# A minibinder on the Trp63 face of a Xanthomonas DUF4189 protein

The surface covered by this binder combines aromatic side chains on strands with loops bearing prolines, glycines and charged residues. It belongs to a DUF4189 domain-containing protein from Xanthomonas.

Target sequence: MKEISMNVKIIIFFLTLMSTFSATAEQGCPPGQYPIGGQGVAACAPIPQGGSGQQDPRPIGKWIRTWGAVAHDPQNGILGVSLGKLSKREAEKDALNKCLEGGGADCKAWESYQNQCAAIAGPQKDGRDVPGAPYFARGPSLEDVQNTAKVGCASASGLTCAVLYSACSEPIFKSY

The 75-residue minibinder meets it with two helices and the loop between them.

Starting binder: QSPYVSEEDLELAFEMLKMGVSSMSPRSREELAAYLRHLIREEPERVRIEGDELVIGGRRIRLEESFLEEVRRPQ

Folding the sequences together gives this model.
Amino acid sequence: MKEISMNVKIIIFFLTLMSTFSATAEQGCPPGQYPIGGQGVAACAPIPQGGSGQQDPRPIGKWIRTWGAVAHDPQNGILGVSLGKLSKREAEKDALNKCLEGGGADCKAWESYQNQCAAIAGPQKDGRDVPGAPYFARGPSLEDVQNTAKVGCASASGLTCAVLYSACSEPIFKSY
Amino acid sequence: QSPYVSEEDLELAFEMLKMGVSSMSPRSREELAAYLRHLIREEPERVRIEGDELVIGGRRIRLEESFLEEVRRPQ
């Protein structure tokens, strides 16, 4: 009884040690998507794949405007983001779903934007993101909205701020 | 003869260029370059390159030479 009990404890100990191998949480997204945003932002965005799909240039088509959206749970500091949707409602729904999937409990639609760029900035301390109200900016240029978001965040918080998320709601091309 | 391209279509292309070509995906950049190349050939009064600027729908925008070379590329 004692020898069997000792061997079982050793085996359980080894099994326990092996089960402590944690997979490193990857920032990876499914194929065809890429991560967008910083700490506390739960999002993947589709890599745009518009166009003719043909090998040669094709007769003209048209560009279709897309929507992006942001949902926020301010109590848990979770942002959900959406990009590349054909309607405002679809973008908001996707952003809410992303916020909930990221661990938000009280997610609400916060901002939406069409055919323009957006950025969200949040406060930092000692080079780390810290809790605090995020600041949203939208506009025609990615660089300008990133700067506007950082400046507005710093003015509101009194801290240095960093961009947590930025994107442009690129149109998609539809061939005739 | 009304082309496929409305003023609203040209305005949208201009808005895309204002977002910044460097912020586009490689596929969207390539598609936009091909689109502009087609318009320059078919609608030269409305879309053309003048030096380092694109003229489109009565608007002007300075573009990076690497992108203008893509627009000029024969296809």
């Amino acid at each position: 009884m004692k020898e069997i009990s000792m061997n079982v404890k050793i085996i359980i100990f080894f099994l326990t040690l092996m089960s402590t191998f944690s997979a490193t949480a990857e920032q990876g997204c499914p194929p065809g998507q890429y991560p967008i945003g910083g700490q506390g932002v739960a999002a993947c965005a589709p890599i745009p794949q518009g166009g003719s799909g043909q090998q040669d240039p094709r007769p003209i088509g048209k560009w279709i405007r897309t929507w992006g959206a942001v949902a926020h749970d301010p109590q848990n500091g979770i942002l959900g983001v959406s990009l590349g949707k054909l309607s405002k409602r679809e973008a908001e729904k996707d952003a809410l779903n992303k916020c909930l999937e990221g661990g938000g409990a009280d997610c609400k639609a916060w901002e939406s934007y069409q055919n323009q760029c957006a950025a969200i900035a949040g406060p930092q301390k000692d080079g780390r993101d810290v809790p605090g109200a995020p600041y949203f900016a939208r506009g025609p240029s990615l660089e300008d909205v990133q700067n506007t978001a950082k400046v507005g965040c710093a003015s509101a918080s009194g801290l240095t701020c960093a961009v947590l998320y930025s994107a442009c709601s690129e149109p998609i091309f539809k061939s005739y | 003869q009304s082309p496929y391209v409305s003023e609203e279509d040209l305005e949208l292309a201009f808005e895309m260029l204002k977002m910044g070509v460097s912020s586009m995906s490689p596929r969207s950049r390539e598609e936009l370059a091909a689109y502009l190349r087609h318009l320059i050939r078919e609608e030269p009064e409305r879309v053309r390159i003048e030096g380092d600027e694109l003229v489109i729908g009565g608007r002007r925008i300075r573009l990076e030479e690497s992108f203008l070379e893509e627009v000029r590329r024969p296809q």

Every structure and outcome here is a computed prediction, and none has been checked by experiment. Each mutant is compared with its parent, the best design so far, and replacements are carried forward only where stated.

## The two helices and their connecting loop

Q: Binder Glu31 touches target Gly50, Trp63 and Phe173 and hydrogen-bonds to the Gly51 backbone, while binder Leu32 lies against Trp63. If we make p.Glu31Lys and p.Leu32Glu in helix 2, do we lose affinity?

A: Yes, predicted affinity falls sharply, and no reliable binding pose emerges. Burying a charge against tryptophan may be costly, but this mutant cannot separate the two replacements.

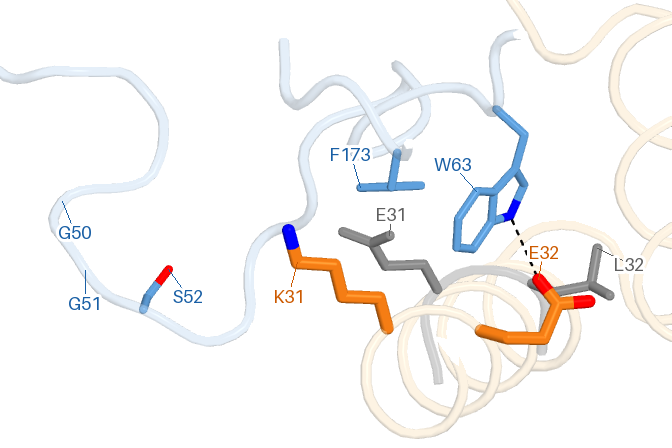
Binder p.Glu31Lys and p.Leu32Glu (old side chains gray, new ones orange) with target Gly50, Gly51, Trp63 and Phe173 (blue). In every panel, a dashed line is a polar contact in that particular model; a bond that most other predictions lack is treated as absent in the text.

Q: Binder Ser25, in the connecting loop, touches target Pro48 and hydrogen-bonds through its backbone to Glu170. I only have budget for mutants that improve binding. Does p.Ser25Val qualify?

A: It doesn't; modelled binding goes down steeply. The binder cannot be placed with confidence, perhaps because branched valine suits the loop's shape poorly.

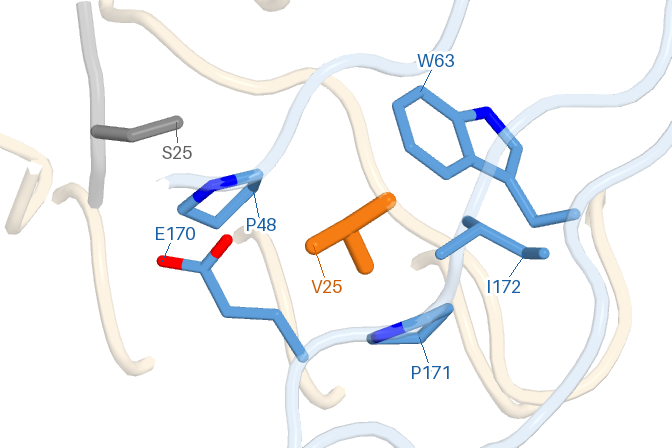
Binder p.Ser25Val, overlaid on the parent's pose, with target Pro48 and Glu170.

Q: Binder Met16, in helix 1, rests against target Trp63 and Pro171. Can I order p.Met16Val without worrying about losing binding?

A: No, binding is predicted to drop greatly. Valine keeps target Pro171 but loses Trp63, although binder Met19 gains target Glu170 and Pro171. Valine is probably too short to reach the tryptophan.

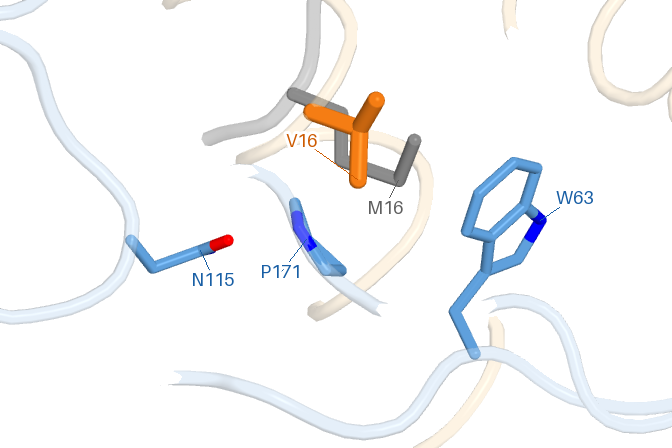
Binder p.Met16Val with target Trp63, Asn115 and Pro171.

Q: Binder Glu31 meets target Gly50, Gly51, Trp63 and Phe173, whereas the binder's terminal Gln75 has no lasting contact. Should p.Glu31Lys with p.Gln75Phe be considered a gain-of-binding mutant?

A: No, the computed effect is about neutral. Lys31 retains target Trp63 and Phe173 without the glycines, and Phe75 stays unengaged. Lysine thus seems tolerated, which points to p.Leu32Glu as the first mutant's likely problem.

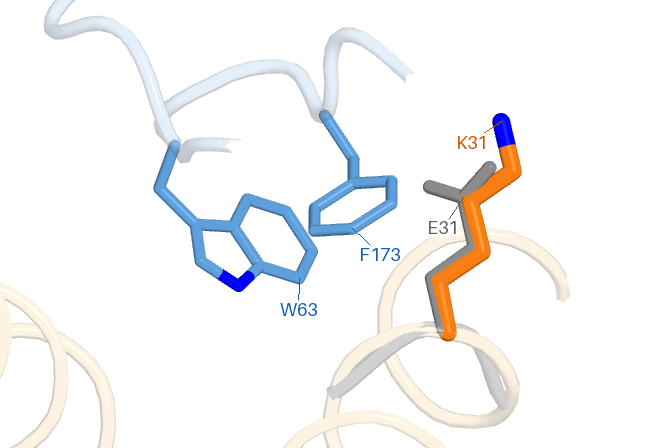
Binder p.Glu31Lys, parent overlaid on the new pose, with target Trp63 and Phe173.

Q: Binder Tyr35, in helix 2, contacts target Ile60, Trp63 and Phe173. If we make p.Tyr35Phe, do we lose affinity?

A: No, we are predicted to gain it, and this mutant becomes the parent. Phe35 keeps both aromatic partners but leaves Ile60. In a shifted pose, binder Asp9 touches target Trp63 and hydrogen-bonds to its backbone, and binder Met19 bonds backbone to backbone with target Leu142. Binder Leu12 loses target Pro171, binder Glu31 loosens from Trp63, and binder Glu15 gives up its salt bridge to target Arg65. Removing the hydroxyl may let the ring settle better on this nonpolar patch.

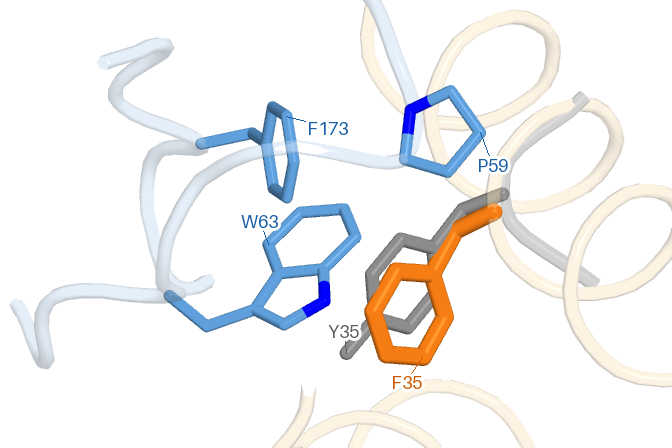
Binder p.Tyr35Phe, parent overlaid, with target Trp63 and Phe173.

## The amino terminus and the helical faces

Q: Binder Pro3, in the amino-terminal loop, has no stable target partner. With a budget only for improved binding, does p.Pro3Tyr qualify?

A: It doesn't; predicted binding goes down. Tyr3 reaches target Pro59, but the pose shifts and binder His38 loses that same proline. The new contact may simply displace an existing one.

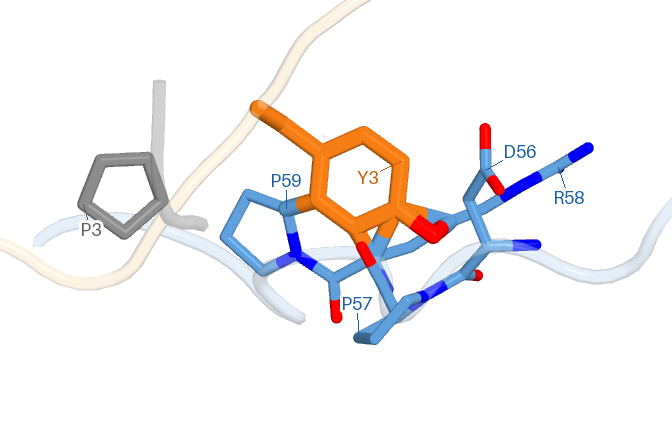
Binder p.Pro3Tyr, parent overlaid, with target Arg58 and Pro59.

Q: Binder Ser28, in helix 2, hydrogen-bonds to target Glu170, while binder Pro3 is unengaged. Can I safely order p.Pro3Tyr with p.Ser28Thr?

A: No, a large loss of binding is expected. Tyr3 meets target Arg58 and Ile60, and Thr28 keeps the hydrogen bond while pressing against Glu170. The binder shifts, its Ser25 gaining a hydrogen bond to Glu170 and its Asp9 no longer resting on target Trp63. The loss exceeds that of p.Pro3Tyr alone, suggesting that threonine's extra methyl fits poorly.

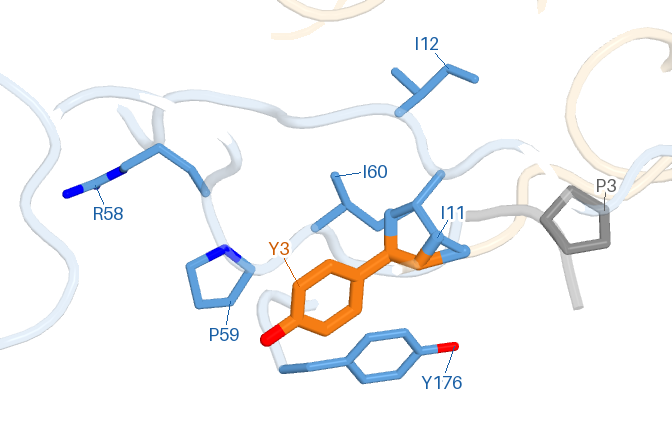
Binder p.Pro3Tyr, parent overlaid, with target Arg58 and Ile60.

Q: Binder Ala13 sits in helix 1 without a regular target contact. Should p.Ala13Pro be considered a gain-of-binding mutant?

A: No, it loses much of its modelled binding. Pro13 touches target Trp63, and in the altered pose binder Leu12 gains target Ile64 and Pro171. Binder Glu15 replaces Glu8 in the salt bridge to target Arg65, and binder Asp9 loses its hold on Trp63. Proline lacks a backbone amide hydrogen and probably distorts the helix.

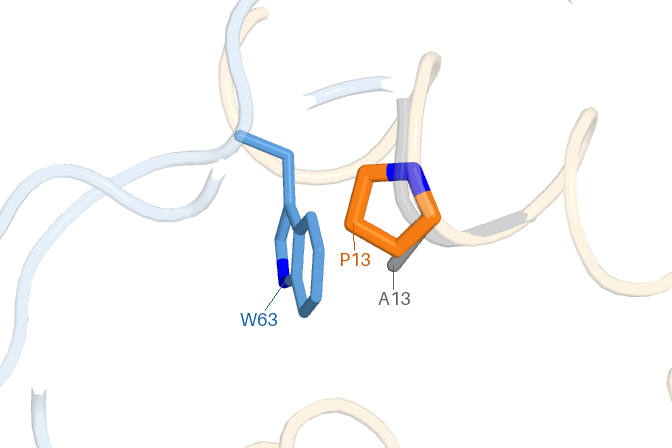
Binder p.Ala13Pro, parent overlaid, with target Trp63.

Q: Binder Tyr4 has no steady partner, while Glu8 in helix 1 forms a salt bridge with target Arg65. If we make p.Tyr4Met and p.Glu8Pro, do we lose affinity?

A: Yes, computed affinity falls a long way. Met4 grazes target Arg58, and Pro8 loses the bridge. As the binder moves, its Asp9 and His38 leave target Trp63 and Pro59, respectively. Lost charge pairing and helix strain are plausible causes, though neither replacement is isolated.

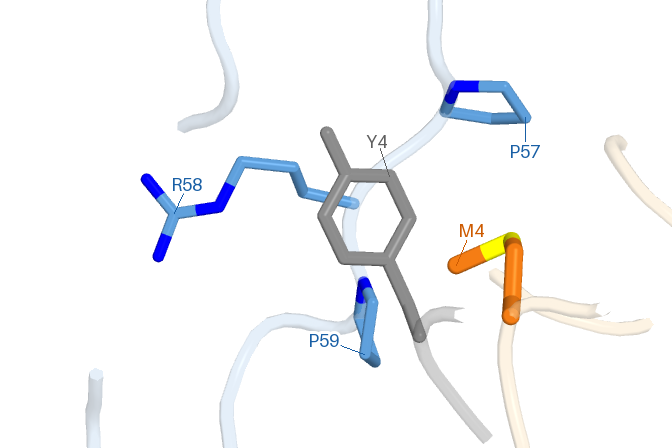
Binder p.Tyr4Met, parent overlaid, with target Pro57, Arg58 and Pro59.

Q: Binder Glu8 pairs with target Arg65, and binder Glu31 now only brushes target Trp63 and Phe173. If I can fund only improvements, does p.Glu8Asp with p.Glu31Ile qualify?

A: It doesn't; expected binding goes down. Asp8 keeps the salt bridge and Ile31 lies against both rings. Binder Phe35 and His38 gain target Ile60, but His38 leaves target Pro59 and binder Ser25 loses its backbone bond to target Glu170. The shift in pose may cost more than the added packing returns.

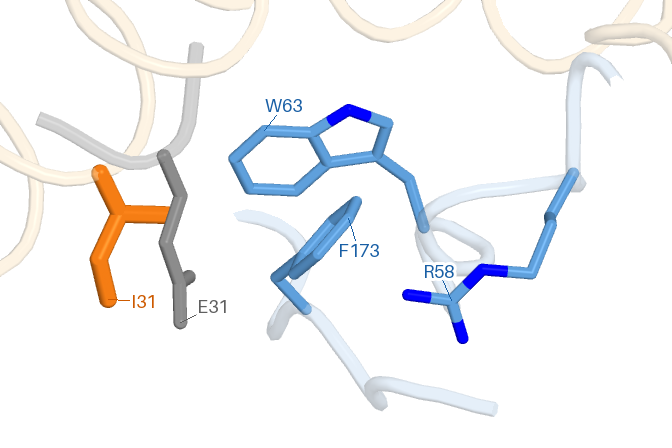
Binder p.Glu31Ile with target Arg58, Trp63 and Phe173.

Q: Neither binder Pro3 nor Glu42, in helix 2, consistently touches the target. Can I order p.Pro3Ser with p.Glu42Gln without risking binding?

A: No, predicted binding drops heavily. Ser3 stays free and Gln42 skims target Gln55. The pose changes, with binder His38 moving from target Pro59 to Ile60 and binder Asp9 no longer resting on target Trp63. These modest changes do not explain so large a loss.

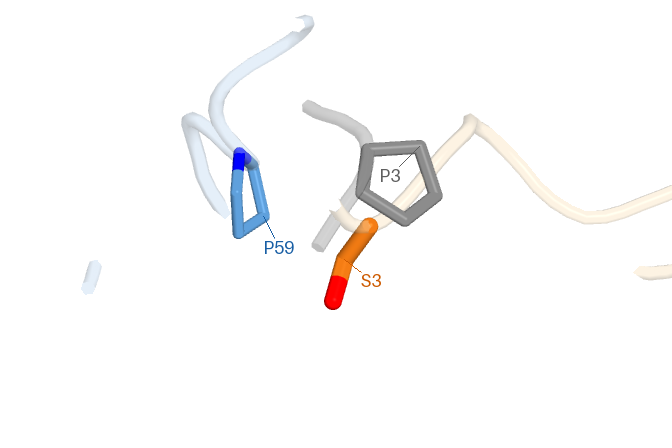
Binder p.Pro3Ser with target Pro59.

Q: Binder Ser28 hydrogen-bonds to target Glu170. Does p.Ser28Val count as a gain-of-binding mutant?

A: No, modelled binding is far weaker. Valine touches target Trp63 and Glu170 but cannot supply the hydrogen bond. The repositioned binder gains contacts through Glu15, Ser25 and Glu31, yet its Asp9 loses Trp63 and its Met19 loses a backbone bond to target Pro140. Together with the threonine result, this suggests that position 28 needs both a hydroxyl and small size.

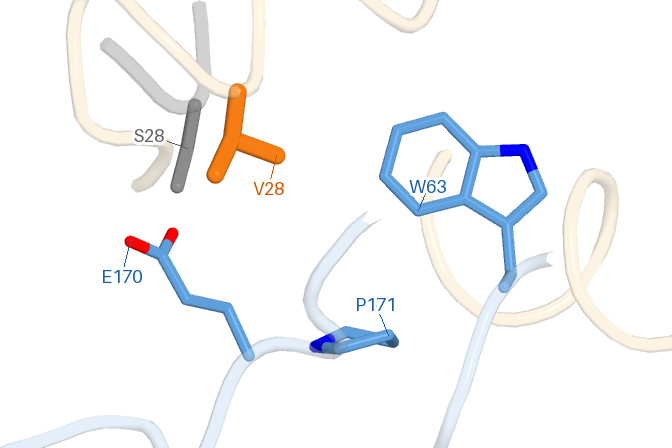
Binder p.Ser28Val with target Trp63, Glu170 and Pro171.

## The rim of the interface

Q: Binder Tyr4 lacks a lasting contact, and Glu15 in helix 1 hydrogen-bonds to target Asn115. If we make p.Tyr4Val and p.Glu15Asn, do we lose affinity?

A: No, computed affinity rises, and both replacements join Phe35 in the new parent. The pose shifts, leaving Val4 lightly touching target Ile60 and binder Asn15 brushing target Asn115 and Pro140. Such faint contacts do not explain the gain, and neither replacement can be credited alone.

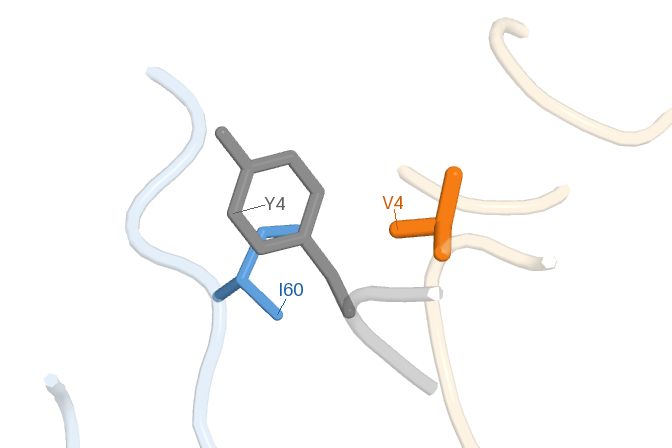
Binder p.Tyr4Val, parent overlaid, with target Ile60.

Q: Binder Pro3, now beside Val4, still has no regular partner. Does p.Pro3Tyr earn a place in a budget reserved for better binding?

A: It doesn't; predicted binding declines. Tyr3 lies against target Pro57 and Arg58 in a shifted pose. Proline's rigidity may matter more here than extra contact.

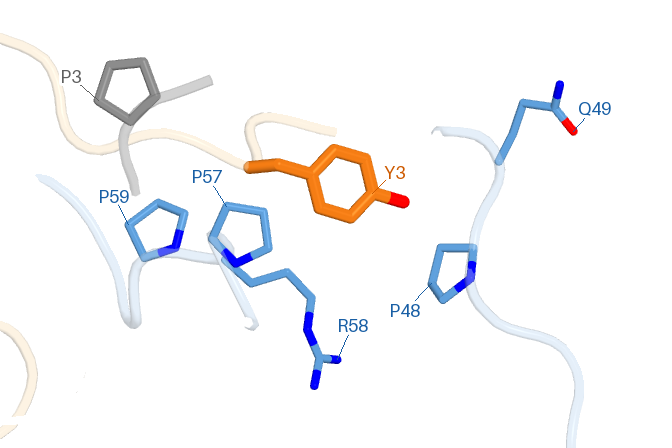
Binder p.Pro3Tyr, parent overlaid, with target Pro57 and Arg58.

Q: Binder Arg37, in helix 2, makes no sustained target contact. Can I order p.Arg37Phe without worrying about binding?

A: Yes, binding is expected to hold roughly steady. The pose moves, but Phe37 also finds no partner, which probably explains the neutral result.

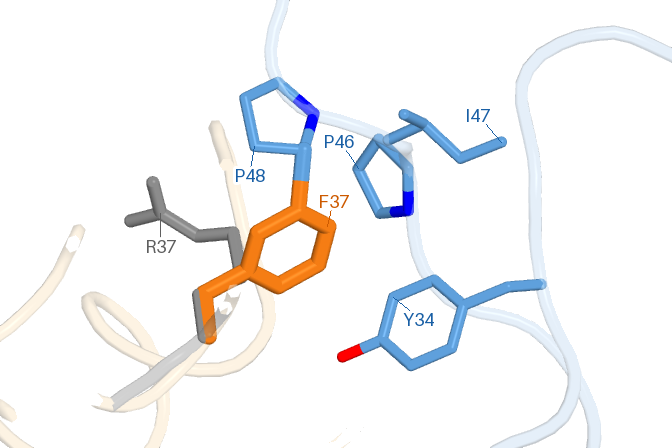
Binder p.Arg37Phe, parent overlaid, with target Pro46, Ile47 and Pro48.

Q: Binder His38, in helix 2, rests on target Ile60, while binder Pro3 remains free. Should p.Pro3Tyr with p.His38Asp be considered a gain-of-binding mutant?

A: No, it loses modelled binding. After a shift in pose, Tyr3 touches target Pro57 and binder Asp38 has no stable contact. Since p.Pro3Tyr alone also causes a loss, the aspartate's share is unclear.

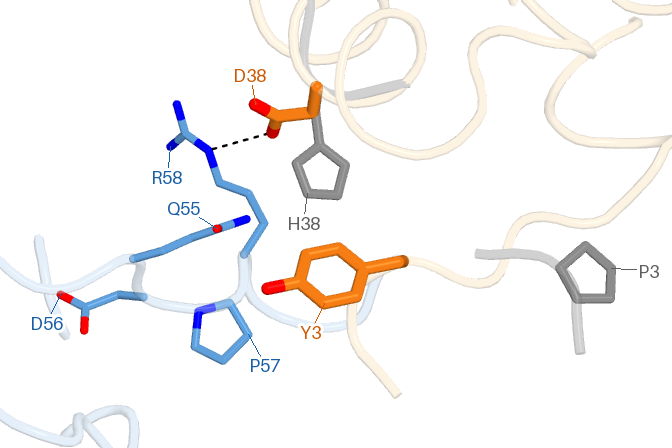
Binder p.Pro3Tyr and p.His38Asp, parent overlaid, with target Asp56, Pro57 and Arg58.

Q: Binder Val4 grazes target Ile60, and Arg73 in the binder's tail is unengaged. If we make p.Val4Ile and p.Arg73Gln, do we lose affinity?

A: No, predicted affinity is about the same. Ile4 reaches target Pro57 and Arg58, while binder Gln73 stays free. Extra contact with this target loop again seems to offer little.

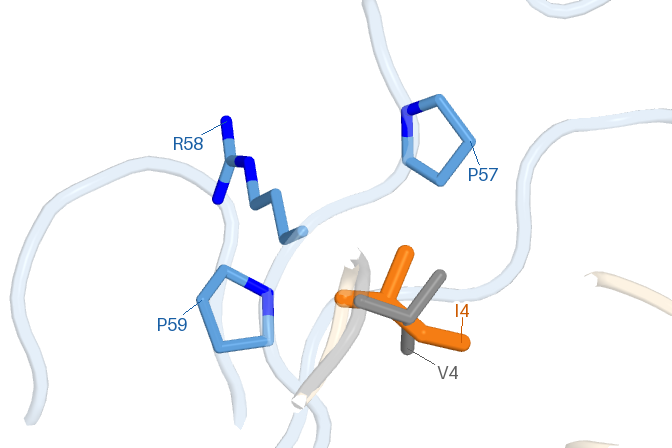
Binder p.Val4Ile, parent overlaid, with target Pro57 and Arg58.

## The whole interface

The best design carries p.Tyr4Val, p.Glu15Asn and p.Tyr35Phe. It is predicted to bind far better than the starting binder, with a confidently modelled interface.

Final binder: QSPVVSEEDLELAFNMLKMGVSSMSPRSREELAAFLRHLIREEPERVRIEGDELVIGGRRIRLEESFLEEVRRPQ

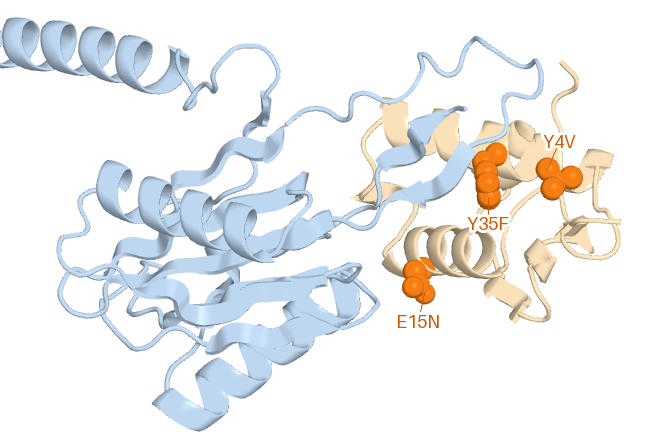
The final complex, target pale blue and binder pale orange, with side chains that differ from the start as orange spheres.

The predictions favor a nonpolar cover for target Trp63, made of binder Leu12, a long Met16, Leu32, and phenylalanine rather than tyrosine at position 35, which also meets target Phe173. Binder Met19 lies across target Asn115, Gln116, Cys117, Cys168 and Glu170, with backbone bonds to Pro140 and Leu142. Around this core, the favored design pairs binder Glu8 with target Arg65, binder Asp9 with the target Trp63 backbone, and the binder's small Ser28 with target Glu170.

On the binder, the predictions argue against valine at 16 or 25, branched side chains at 28, proline within helix 1, tyrosine at 3 and, less certainly, charge at 32. They give little reason to chase contacts with target Pro57 to Pro59 at the risk of disturbing the fit around Trp63.